Side-chain replacements in a minibinder against a phasin

The target is a phasin protein from Sphingomonadales.

Target sequence: MRTPYADWMKIGLDSWMLGIEASTVIGMRLTKLAAGGPGATAEAQRMVAEKMQAAWELQVAAATGRLGSTPEAQASKTLRHYRRKVRANAKRLG

Starting binder sequence: SNSSLIKVAKKADKEEAQEIAKVIEHNFKGFIKFLKKEAKSKEDKEKVDAIEKADKDFLKSFKSLIDKALN

Folding the sequences together gives this model.
Amino acid sequence: MRTPYADWMKIGLDSWMLGIEASTVIGMRLTKLAAGGPGATAEAQRMVAEKMQAAWELQVAAATGRLGSTPEAQASKTLRHYRRKVRANAKRLG
Amino acid sequence: SNSSLIKVAKKADKEEAQEIAKVIEHNFKGFIKFLKKEAKSKEDKEKVDAIEKADKDFLKSFKSLIDKALN
Repeated sequence: MRTPYADWMKIGLDSWMLGIEASTVIGMRLTKLAAGGPGATAEAQRMVAEKMQAAWELQVAAATGRLGSTPEAQASKTLRHYRRKVRANAKRLG
Repeated sequence: SNSSLIKVAKKADKEEAQEIAKVIEHNFKGFIKFLKKEAKSKEDKEKVDAIEKADKDFLKSFKSLIDKALN
């Protein structure tokens, strides 16, 4: 993964995967919210808390230089940040 | 079980999904720009154009899901 070609091919594929994974999580969350009860309340609370945490984590990464200095590195790390979050939610909800 | 909490949660999820769509769109632009730079033959350029269309269609579908599912 040291050539620009390999980097951009991976970024392209992973961006497709993120969209698919995020769509799946949206569906799972809506199903859990529609079911109502304590589970829906807990999921709603988690959704709000996770949004705030994810925004803070990305802001810290940018401020500490962890997003890298090139467009490729920034794209890859931001993508990895959201994929990690979405995949964790898919596992928890699945 | 608060309907106000569920509404706030859906709004938060919509905002995050919109941020994800921006990330995907930015990455697709870089990806397509790179592929267009690397494509030399007419056949390769046609493949890149097809990929670009597929990327745009995918992004449109994702944005539509956000609007319909989380509004």

All structures and outcomes described here are computed predictions, unverified by measurement.

1. For the binder carrying L59I, predicted association with the target is on par with the starting design. Neither leucine nor isoleucine at this helix 2 position keeps contact with the target, which may explain the tolerance. The starting design remains the reference.

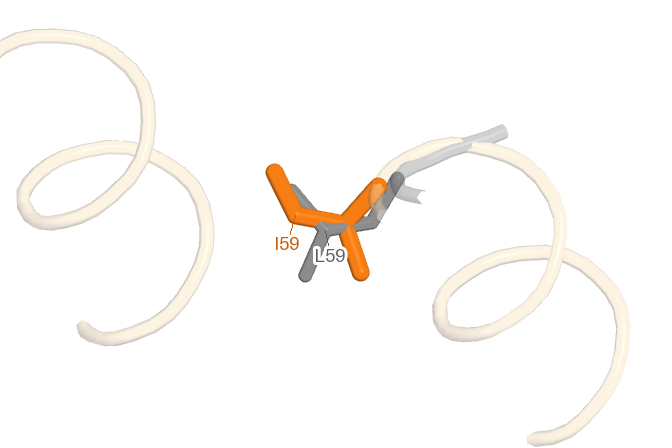
L59I, with the old side chain gray and the new one orange; target residues, blue in close-ups, are too distant to appear here. Each close-up shows one of several predicted models, with close polar atoms joined by dashes; the discussion ignores those that don't recur across predictions.

2. Predicted binding with K47L and L65F, both in helix 2, improves. Position 47 stays off the interface. Leu65 touches target Ser23, while the larger Phe65 also reaches Ile26. Added nonpolar contact is a plausible cause, although the two replacements are not tested separately. This mutant becomes the reference.

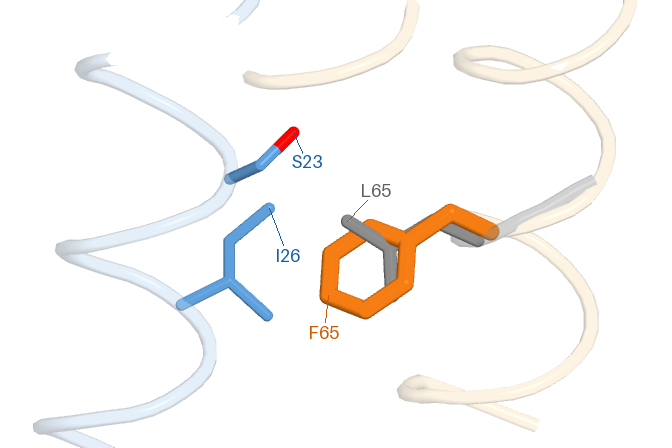
L65F beside target Ser23 and Ile26.

3. Together, A12Y in helix 1 and L70V in helix 2 strongly disfavor modelled binding. Tyr12 keeps alanine's contacts with target Val48 and Lys51, but the shorter Val70 loses leucine's hold on target Ile26 and Leu30. Either crowding at 12 or lost packing at 70 could be responsible. Neither is kept.

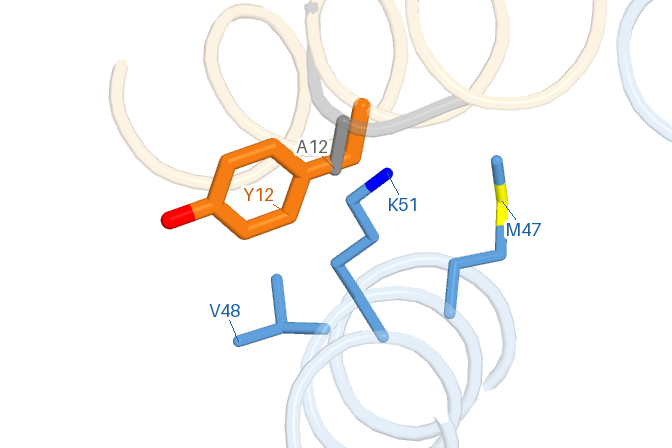
A12Y beside target Met47, Val48 and Lys51.

4. Bearing H26S, the binder is expected to bind with about the same strength. Neither side chain at this helix 1 position engages the target steadily, so removing the ring appears to cost little. His26 stays.

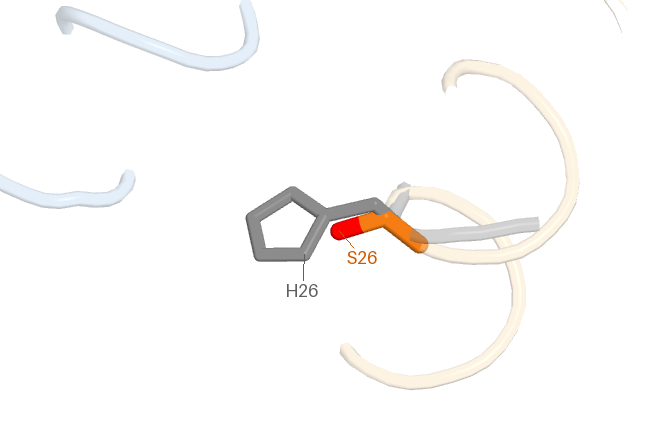
H26S, with no target residue near enough to show.

5. For the binder carrying A12L and F65L, computed association is heavily disfavored relative to the reference. Leu12 loses alanine's contacts with target Val48 and Lys51, while Leu65 still touches target Ser23 and Ile26. Leucine may fit poorly at 12, though losing the ring at 65 could also contribute. The reference stands.

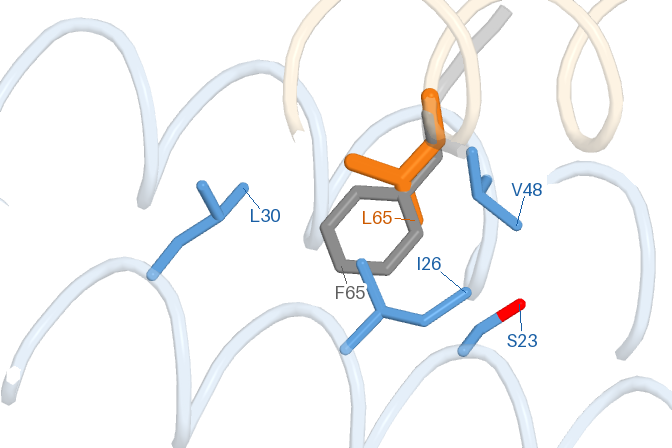
F65L, with the old binder overlaid on the new pose, near target Ser23, Ile26, Leu30 and Val48.

6. Predicted binding with V8R and A9T in helix 1 worsens sharply. Val8 grazes target Val48, whereas Arg8 finds no lasting partner. Thr9 meets target Leu33 in place of Ala44 and Met47, and binder Ala12 loses target Lys51. The branched threonine may displace the helix, but the new charge could matter too. Both are dropped.

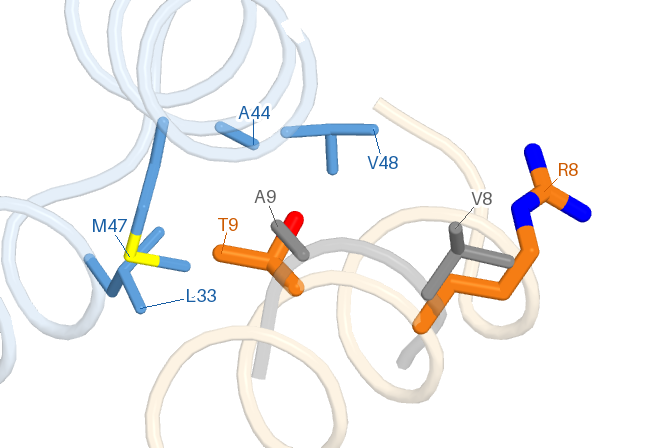
V8R and A9T near target Leu33, Ala44, Met47 and Val48.

7. A17L and F34W in helix 1 have a neutral joint influence on modelled binding. Leu17 rests against target Ile26, which alanine only brushes, and Trp34 covers the same target residues as phenylalanine: Pro4, Tyr5 and Trp8. Binder Ile6 loses target Leu33, perhaps offsetting any gain. The reference is unchanged.

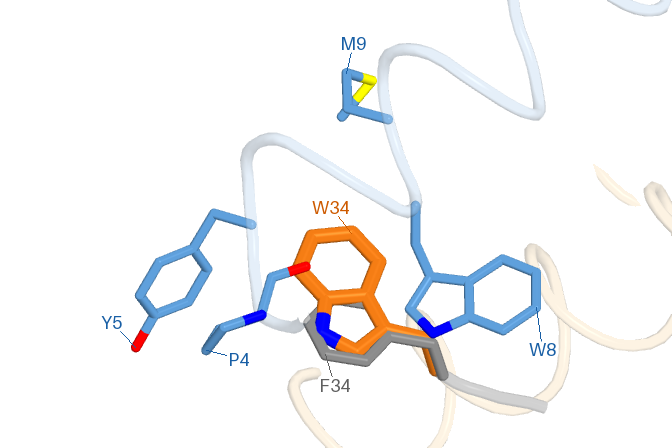
F34W beside target Pro4, Tyr5, Trp8 and Met9.

8. Bearing E16L in helix 1, the binder is predicted to bind more strongly. Both side chains lie against target Tyr82, but leucine probably suits the ring better because it buries no charge. Neighboring binder Glu15 also gains a salt bridge to target Lys51. This mutant becomes the reference.

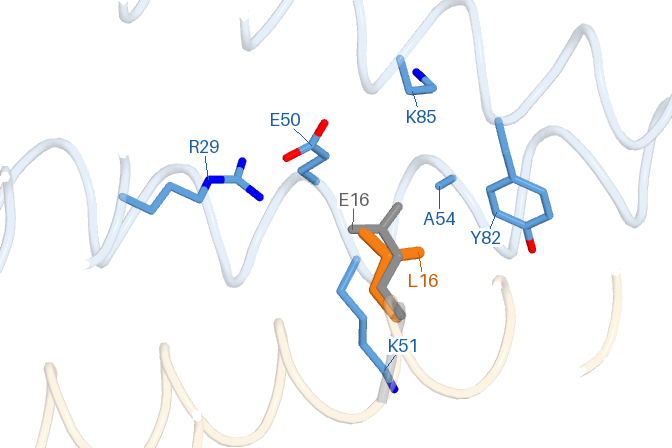
E16L among target Arg29, Glu50, Lys51, Ala54, Tyr82 and Lys85.

9. For the binder carrying V23Q, computed association is level with the reference. Glutamine lies against target Thr78 and Tyr82 as valine does, so its methylene groups may supply similar packing from helix 1. Val23 is retained.

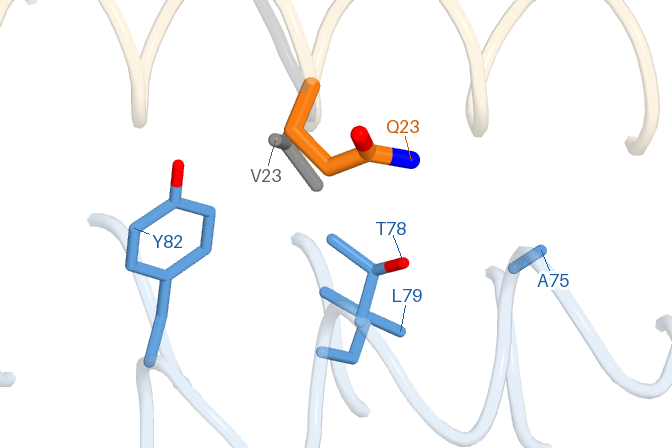
V23Q beside target Ala75, Thr78, Leu79 and Tyr82.

10. Predicted binding with L5E and K10L, early in helix 1, holds. Position 5 trades packing against target Thr41 and Ala44 for a hydrogen bond to Gln45. Leu10 meets target Leu33 as lysine does, suggesting that a hydrocarbon chain suffices there. Neither is carried forward.

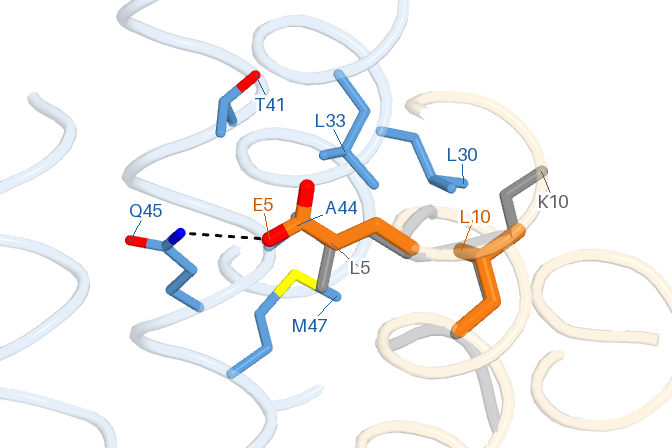
L5E and K10L near target Leu33, Thr41, Ala44 and Gln45.

11. A12E and F62S, both within the binding region, greatly disfavor modelled binding. Glu12 retains target Val48 and forms a salt bridge with Lys51, but in helix 2 the small, polar Ser62 gives up phenylalanine's contacts with target Gly19 and Ala22. Binder Leu16 and Ile20 also leave target Tyr82. Lost nonpolar packing plausibly outweighs the new charge pair, though either replacement could be responsible. Both are discarded.

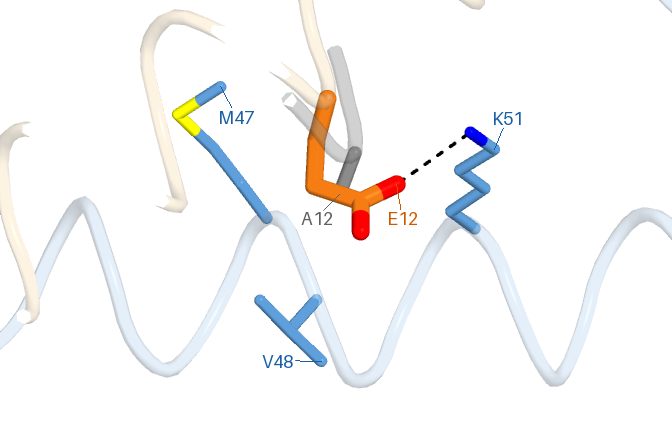
A12E beside target Met47, Val48 and Lys51.

12. Bearing A9W, the binder is expected to bind far less strongly. Ala9 sits against target Ala44 and Met47, where an indole ring probably has no room. The mutant cannot be placed reliably on the target, so its contacts are unknown. Ala9 stays.

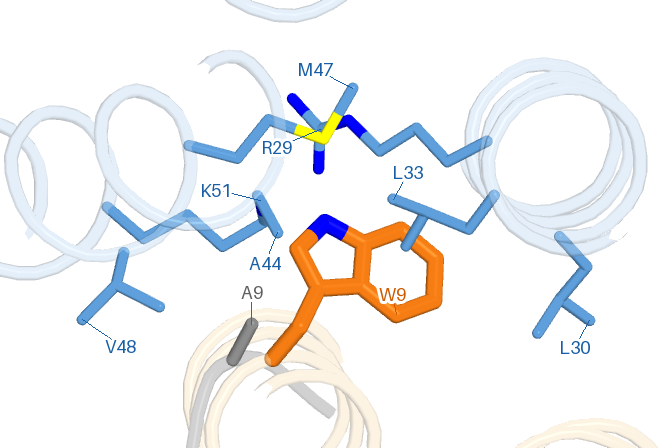
A9W with nearby target residues including Leu33, Ala44, Met47 and Val48.

13. For the binder carrying I6M and K10I, predicted association matches the reference. Both helix 1 positions keep touching target Leu33, and the longer, flexible Met6 also reaches target Ala40 and Ala44. The contacts do not explain why this extra reach brings no gain. Neither is kept.

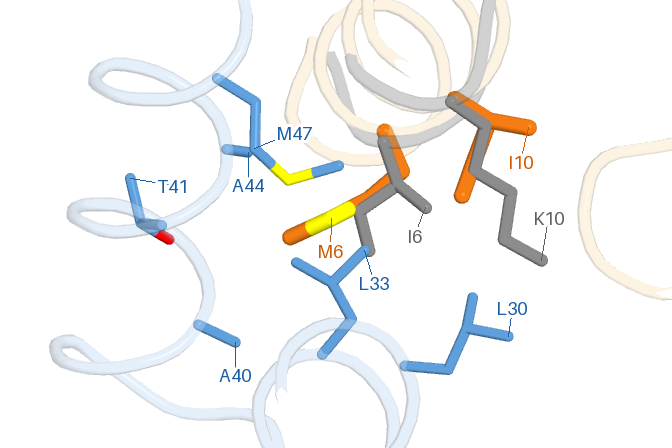
I6M and K10I near target Leu30, Leu33, Ala40 and Ala44.

14. Computed binding with A9F worsens greatly. No dependable arrangement of the complex emerges. As with tryptophan, the ring likely overfills the space that alanine occupies against target Ala44 and Met47, despite being nonpolar. The reference stands.

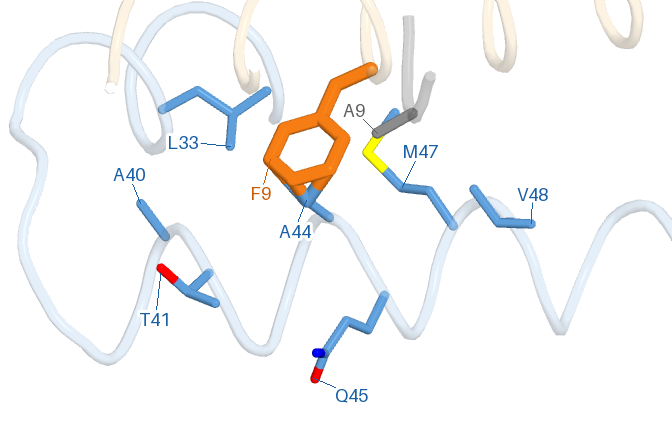
A9F with nearby target residues including Leu33, Ala44, Met47 and Val48.

15. A17N in helix 1 favors predicted binding. Asparagine settles against target Ile26, which alanine only skims. Farther along, binder Val23 gains target Leu79, binder His26 meets target Ala75, and binder Asn27 hydrogen-bonds to the Ala75 backbone. Leu17 also reaches Ile26 in mutant 7, without a net gain alongside F34W, so the benefit may come from how the helix seats. This mutant becomes the reference.

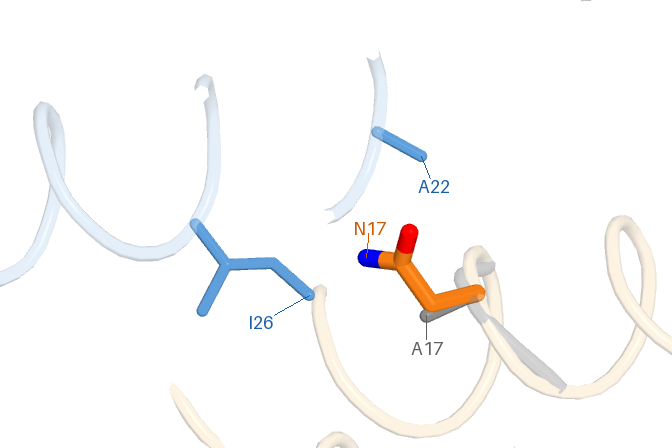
A17N beside target Ala22 and Ile26.

16. Bearing A54G in helix 2, the binder has essentially unchanged predicted affinity. Removing the methyl group leaves only a glancing contact with target Trp16, suggesting that alanine's packing there contributes little. Ala54 stays.

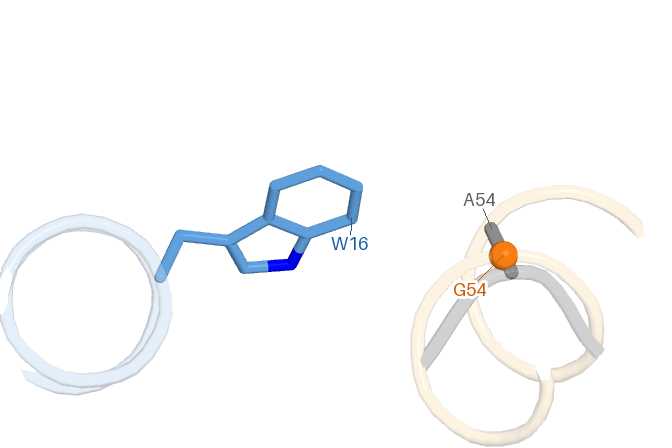
A54G beside target Trp16.

17. For the binder carrying L5N and A54L, modelled association is comparable to the reference. Asn5 loses target Thr41 and only brushes Ala44, while Leu54 no longer holds against target Trp16. Both positions seem peripheral, in keeping with mutants 10 and 16. Neither replacement is adopted.

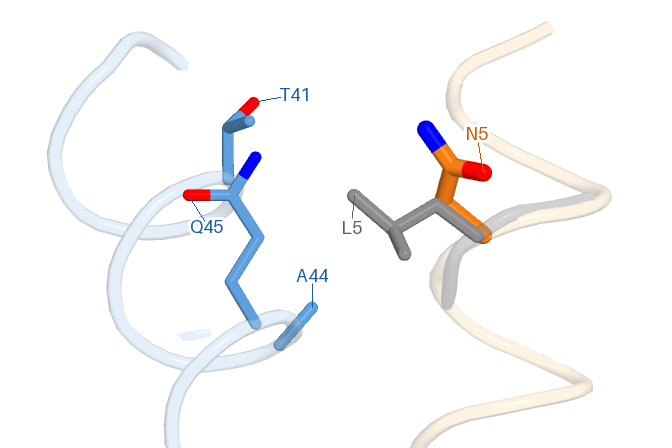
L5N beside target Thr41, Ala44 and Gln45.

The best design overall is mutant 15, which carries E16L, A17N, K47L and L65F and is predicted to bind far better than the starting design.

Final binder sequence: SNSSLIKVAKKADKELNQEIAKVIEHNFKGFIKFLKKEAKSKEDKELVDAIEKADKDFLKSFKSFIDKALN

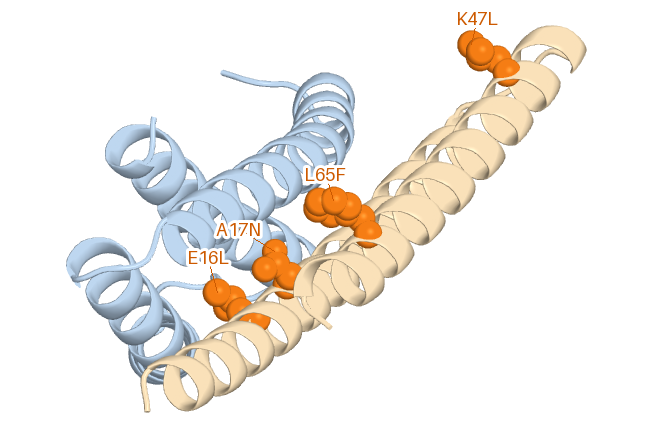
The whole final complex, with the target pale blue, the binder pale orange and the side chains that differ from the start as orange spheres.

The predictions favor a largely nonpolar face spread over both binder helices. Binder Phe28, Phe31, Phe34 and Phe58 cover the target from Pro4 to Ile20, including Trp8 and Trp16. Large hydrophobic side chains appear preferred at binder 62, 65 and 70, against target Gly19, Ala22, Ser23 and Ile26, although that evidence comes from paired replacements. In helix 1, leucine is favored over glutamate at 16, facing target Tyr82, and asparagine over alanine at 17, facing target Ile26. Salt bridges from binder Asp13 and Glu15 to target Arg29 and Lys51, respectively, accompany this packing but are not tested directly.

The predictions also favor keeping alanine at binder 9, against target Ala44 and Met47, and probably at 12, against target Val48 and Lys51, where each larger residue is tried only with a second replacement. Binder positions 5, 6, 10, 23, 34 and 54 tolerate the replacements tried without gain. The changes to avoid are aromatic bulk at 9 and, less certainly, enlarging 12 or shrinking 62, 65 or 70.